Substitutions in an antibody Fv modelled against a Xanthomonas AlpA family protein

The binder covered a surface of helices and adjoining loops on an AlpA family phage regulatory protein from Xanthomonas, where aliphatic and aromatic side chains lay beside acidic and polar ones. All structures were computed, and each sequence change was judged by the predicted quality of the interface rather than by experiment.

Target sequence: MTNNDPRASRLINSEATACLVGVALNTLAALVREGDFPAPIRLGPRATFYDRDAVRAWLDYQRDARGTVRRSPGRRSAA

Starting Fv: VH: EVQLVESGGGLVQPGGSLRLSCAASEFSLSLFNMSWVRQAPGKGLEWVSVILVLDFTHYADSVKGRFTISRDSSKNTLYLQMNSLRAEDTAVYYCARLRTPRAFHYWGQGTLVTVSS VL: DIQMTQPPSPLFASVGDRVTITCRASQSIKKLLAWYQQKPGKAPKLLIYKASTLKSGVPSRFSGSGSETEFTLTISSLQPDDFATYYCQQGRRHPLTFGQGTKVEIK

Binder residues carry HC (heavy chain) or LC (light chain), and unprefixed residues belong to the target. Numbering is sequential along each chain. Each variant was made from, and compared with, the best design so far, called the working design.

The first variant combined HC N33I in CDR-H1 with HC R99H in CDR-H3. The asparagine had hydrogen-bonded to Gln62, and the arginine had rested against Asp36. The variant scored below the starting design and could not be placed reliably. Isoleucine cannot form that side-chain bond, but neither substitution was tested alone.

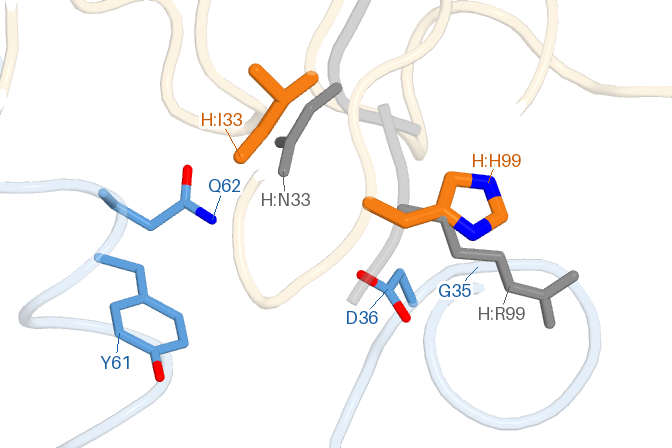
HC N33I and R99H near Gly35, Asp36, Tyr61 and Gln62, with old side chains gray, new ones orange and target residues blue. Here and below, any dashes link polar atoms that lie close in one sampled model; the text counts only contacts that most of the models share.

HC L31I, F32N and D55Y were introduced together. HC Leu31 had contacted Ala30, Leu31 and Glu34 and shared a backbone hydrogen bond with Asp36. HC Phe32 had covered Glu34 through Asp36, while HC Asp55 had no stable partner. Predicted affinity fell. Isoleucine kept the packing but lost the backbone bond, and asparagine only grazed the target. These losses may have outweighed a new hydrogen bond from tyrosine to Arg75.

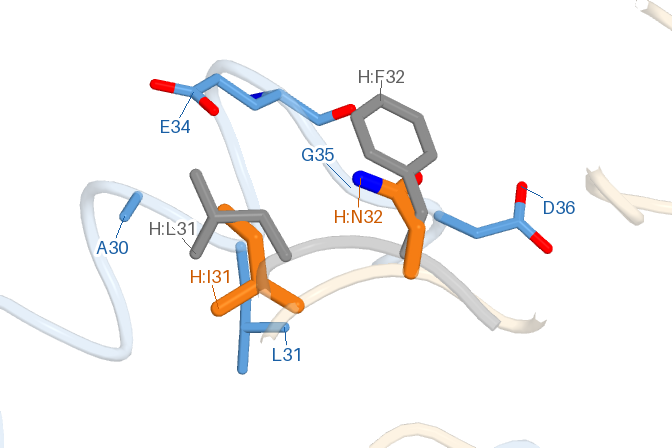
HC L31I and F32N beside Ala30, Leu31 and Glu34 through Asp36.

HC L54F enlarged a CDR-H2 leucine that lay against Val21, Trp58 and Gln62 and bonded to Gln62 through its backbone. The modelled interface deteriorated. The ring reached Val21, Val23 and Trp58, but the binder shifted, and both this position and HC Asn33 lost their bonds to Gln62. Phenylalanine was probably too bulky for the original arrangement.

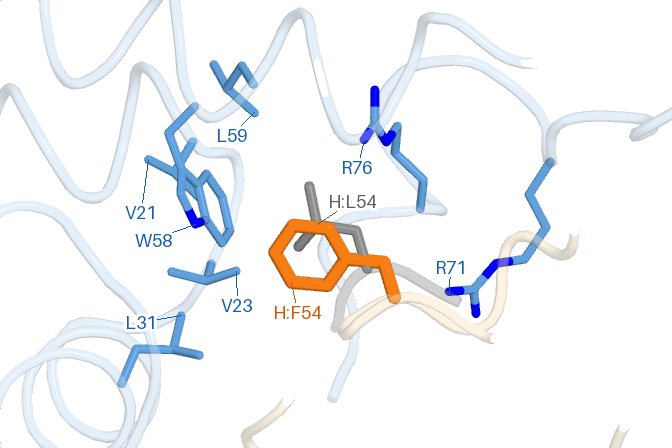
HC L54F among Val21, Val23, Leu31, Trp58 and Leu59.

HC F32R, HC L54K and LC H94K replaced the phenylalanine over Glu34 through Asp36, the leucine against Trp58, and a CDR-L3 histidine hydrogen-bonded to Tyr61. Predicted affinity was lower. Arginine formed salt bridges with Glu34 and Asp36, and the HC and LC lysines bonded to the backbones of Val21 and Tyr61, respectively. However, the binder moved, and the new polar contacts apparently did not offset the lost hydrophobic packing and Gln62 bonds.

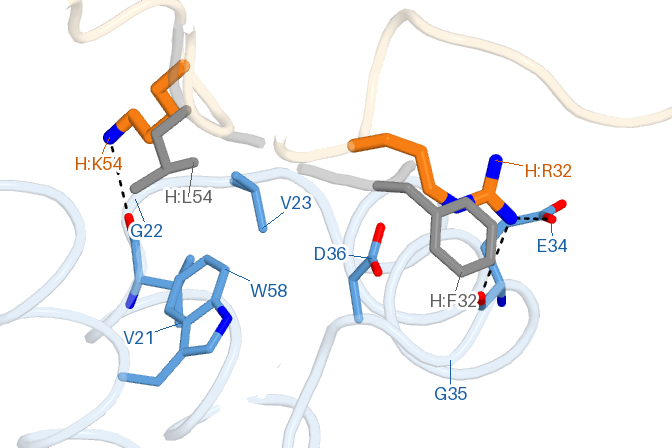
HC F32R and L54K with Val21, Glu34, Asp36 and Trp58.

HC T57V altered a CDR-H2 threonine that only brushed Arg70. The variant scored about level with the starting design and was not kept. Valine packed against Val69 and shared a backbone bond with it, suggesting that these peripheral contacts mattered little.

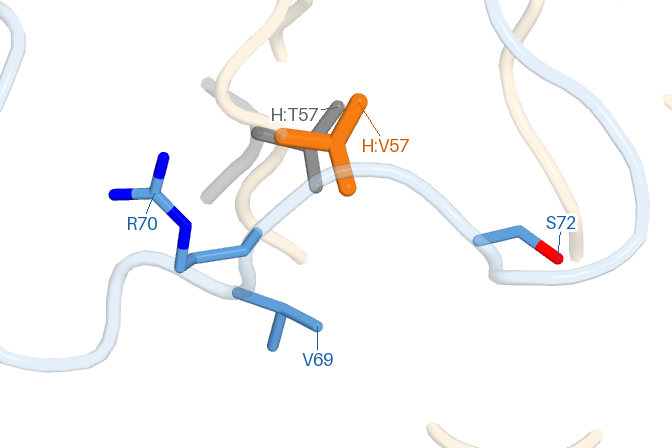
HC T57V near Val69, Arg70 and Ser72.

HC F56N replaced a CDR-H2 ring resting on Gln62 and Arg63. The modelled interface improved, and this became the working design. Asparagine hydrogen-bonded to the backbones of Gln62 and Asp64, and HC His58 also bonded to the Asp64 backbone. A small amide probably suited the exposed backbone at this helix end better than a ring did.

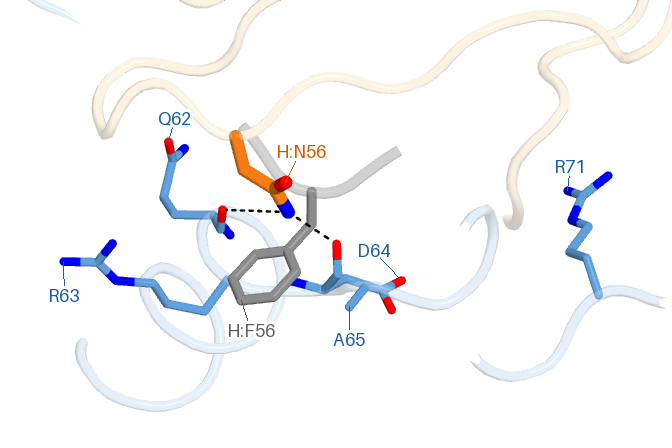
HC F56N beside Gln62 through Ala65.

HC P101Y in CDR-H3 and LC K55W in CDR-L2, both at positions without stable target contacts, were combined with LC H94F, which removed the histidine bonded to Tyr61. Predicted affinity fell sharply. Neither tyrosine nor tryptophan found a steady partner, and phenylalanine lay against Asp64 instead of Tyr61. HC Leu31 lost its bond to Asp36, and HC Asn56 and HC His58 lost theirs to Asp64.

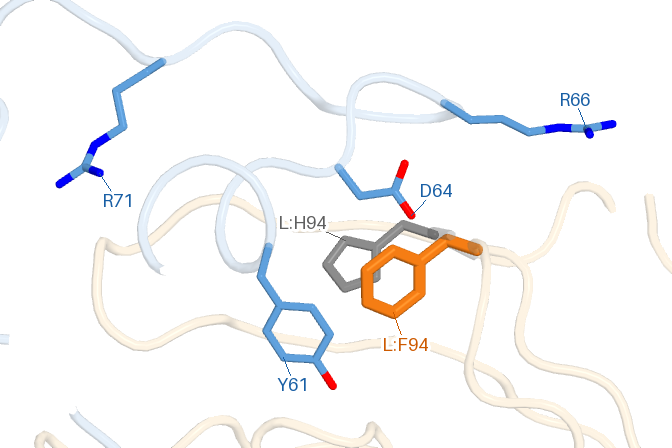
LC H94F with Tyr61, Asp64, Arg66 and Arg71.

LC H94F was then made alone, again replacing that partner of Tyr61. It scored far below the working design. The ring settled on Asp64, the binder shifted, and HC Leu52 and HC Leu54 left Tyr61 and Trp58, respectively. This substitution was thus enough for a large loss, perhaps because the histidine helped orient the binder in this background.

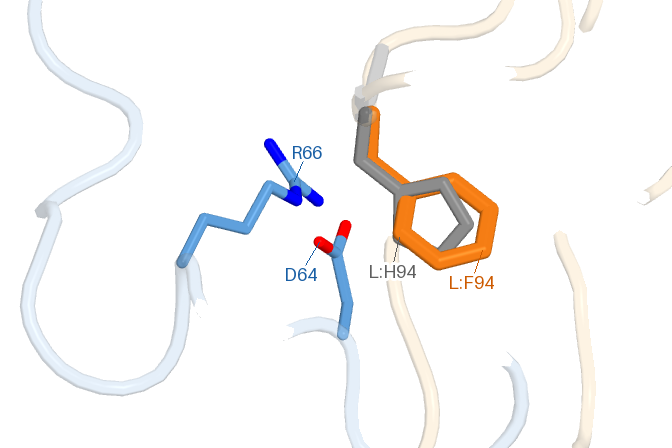
LC H94F near Asp64 and Arg66, with the old binder laid onto the new pose.

HC P101Y alone replaced the proline that had no steady contact. Predicted affinity was essentially unchanged, and the substitution was set aside. Tyrosine likewise failed to engage the target, and a new salt bridge between HC Arg99 and Asp36 brought no evident benefit.

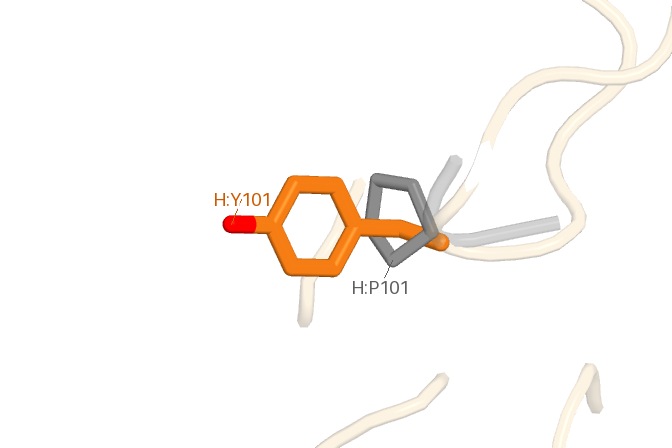
HC P101Y, with no target residue close enough to be drawn.

HC L54V shortened the leucine that, in the working design, contacted Trp58 and Gln62. The modelled interface deteriorated severely, and no dependable binding position emerged. The shorter, beta-branched valine may have been unable to reach the hydrophobic patch while keeping its backbone near Gln62.

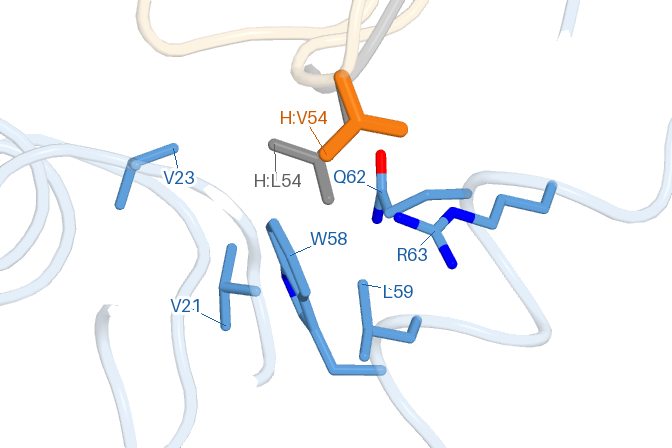
HC L54V with Val21, Val23, Trp58, Leu59 and Gln62.

HC F32T removed the ring covering Glu34 through Asp36. Predicted affinity held roughly steady, and the working design stayed as it was. Threonine made only marginal contact with Asp36, and HC Leu31 lost its backbone bond. New bonds from HC Arg97 to the Glu34 backbone and from HC Arg99 to Asp36 may have compensated.

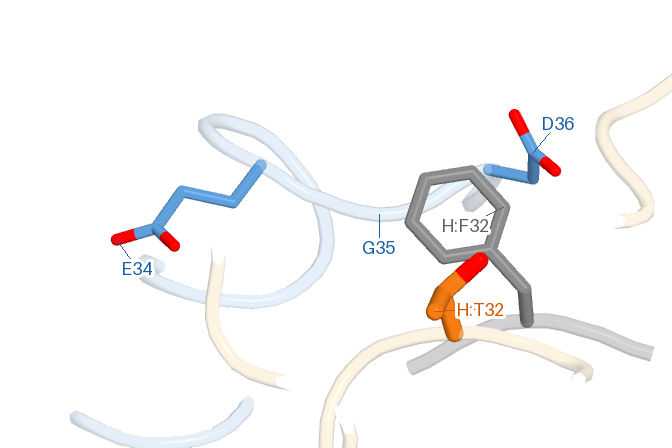
HC F32T beside Glu34, Gly35 and Asp36.

HC D55G and R99K changed a CDR-H2 aspartate without a stable partner and the arginine resting on Asp36. The pair scored above the working design and was carried forward. Glycine made no steady contact and lysine scarcely reached Asp36, so the contacts did not explain the gain. Glycine may have eased the CDR-H2 turn, but its effect was not isolated.

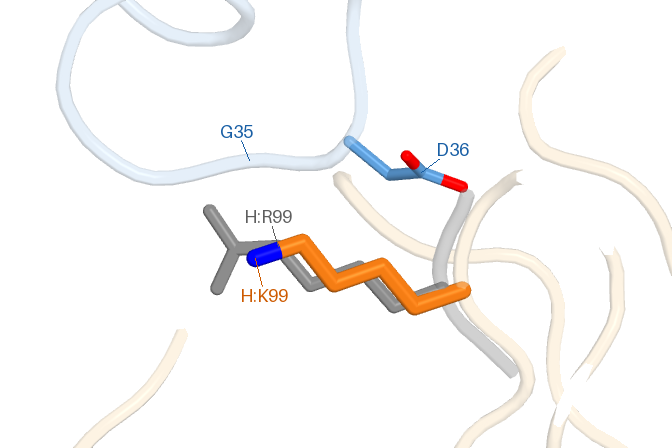
HC R99K near Gly35 and Asp36.

HC L54V was paired with HC L98V, shortening both the leucine against Trp58 and Gln62 and a CDR-H3 leucine that grazed Asp36 and Tyr61. Predicted affinity was much lower, and the binder's placement was uncertain. This matched the earlier result for HC L54V and left the effect of HC L98V unknown.

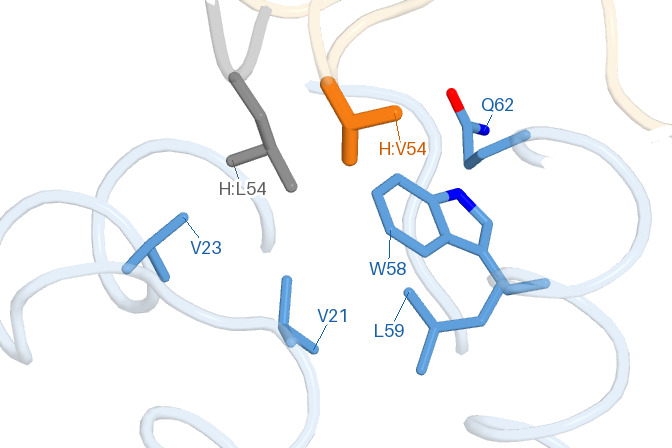
HC L54V among Val21, Val23, Trp58, Leu59 and Gln62.

HC P101Y, HC R102E and LC H94F were introduced together. The proline had lacked a steady partner, whereas the CDR-H3 arginine and the histidine had both contacted Tyr61. Predicted affinity rose, and all three substitutions were kept. In a shifted pose, HC Tyr101 bonded to the Ala57 backbone and packed against Ala57 and Tyr61. LC Phe94 now also lay on Tyr61, while HC Glu102 had no stable contact. HC Asn33 gained a bond to Asp36, HC Leu54 regained Val21, and HC Thr100 reached Trp58. Removing the arginine may have made room for the rings, but it was not tested alone, and the background now also included HC D55G and R99K.

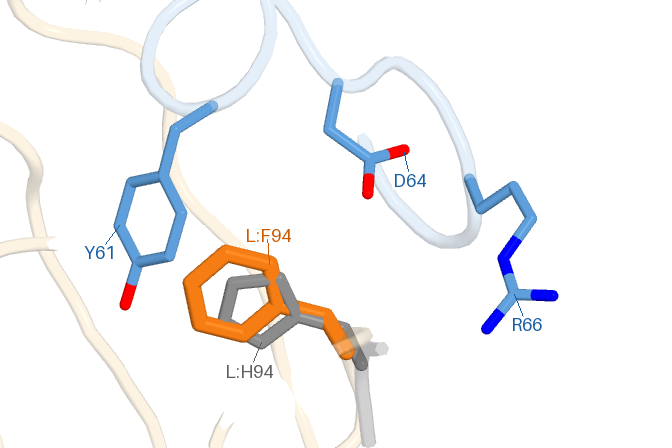
LC H94F with Tyr61, Asp64 and Arg66, with the old binder laid onto the new pose.

HC V53K and N56K replaced a CDR-H2 valine that contacted Leu31 and Trp58 and the asparagine bonded to the Gln62 backbone. The variant scored far below the working design and had no reliable pose. A charge against the hydrophobic patch was a plausible cause, as was loss of the amide.

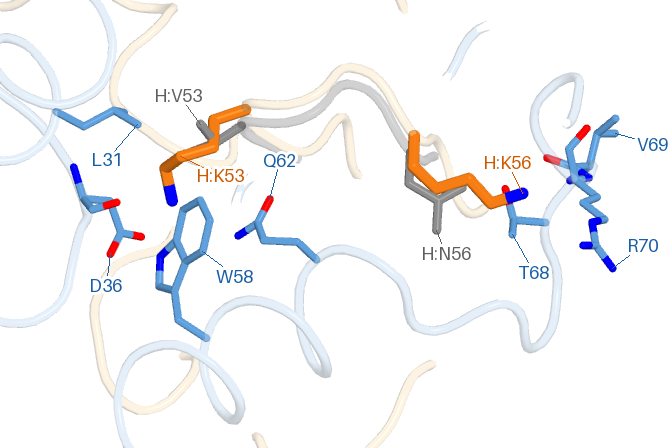
HC V53K and N56K near Leu31, Trp58 and Gln62, with the variant laid onto the earlier design's pose.

HC F32L exchanged the ring over Glu34 through Asp36 for an aliphatic side chain. The modelled interface deteriorated. Leucine only skimmed Glu34 and Gly35, the binder moved, and HC Leu31 and HC Asn33 lost their bonds to Asp36. Since threonine had been tolerated in an earlier background, the shift may have mattered more than the missing ring.

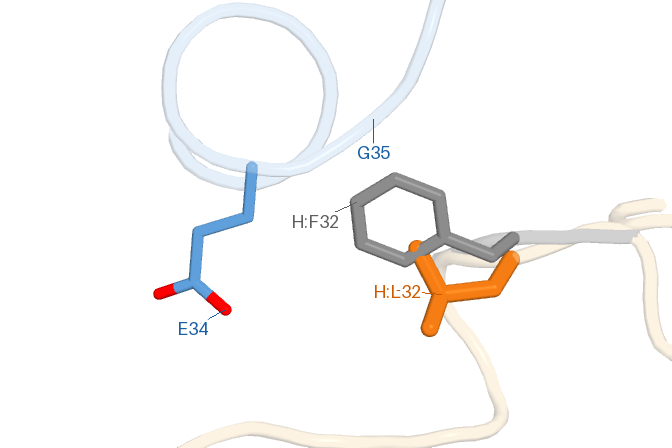
HC F32L near Glu34 and Gly35, with the old binder laid onto the new pose.

The best design overall carried HC D55G, F56N, R99K, P101Y and R102E with LC H94F. It scored far above the starting design, and its interface was predicted with confidence.

Final Fv: VH: EVQLVESGGGLVQPGGSLRLSCAASEFSLSLFNMSWVRQAPGKGLEWVSVILVLGNTHYADSVKGRFTISRDSSKNTLYLQMNSLRAEDTAVYYCARLKTYEAFHYWGQGTLVTVSS VL: DIQMTQPPSPLFASVGDRVTITCRASQSIKKLLAWYQQKPGKAPKLLIYKASTLKSGVPSRFSGSGSETEFTLTISSLQPDDFATYYCQQGRRFPLTFGQGTKVEIK

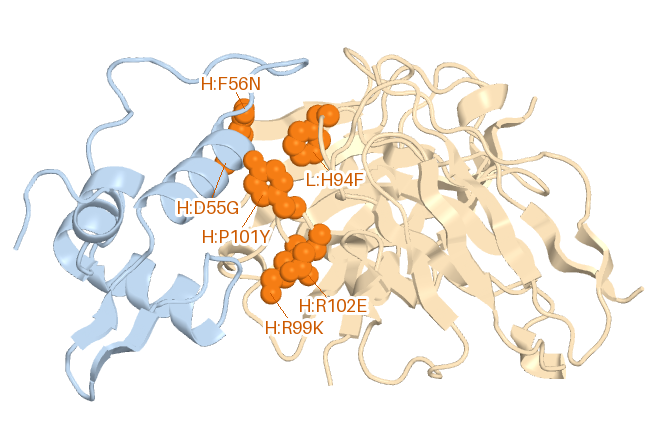
The final complex, with the target pale blue, the binder pale orange and side chains differing from the start as orange spheres.

The predictions favored hydrophobic HC Val53 and HC Leu54 against the patch formed by Val21, Leu31 and Trp58, with their backbones bonded to Gln62. Small polar side chains suited the neighbouring sites: HC Asn33 and HC Thr100 linked Asp36 and Gln62, and HC Asn56 bonded to the Gln62 backbone. HC Leu31 and HC Phe32 covered the stretch around Glu34, where threonine at HC 32 was tolerated but leucine was not. Tyr61 was best served by aromatic HC Tyr101 and LC Phe94, but only in the design that also held HC Glu102, HC Gly55 and HC Lys99; in the earlier backgrounds, the predictions favored histidine at LC 94. They disfavored valine or phenylalanine at HC 54, variants placing lysine at the hydrophobic patch, and trading the central packing and Gln62 bonds for new charged contacts.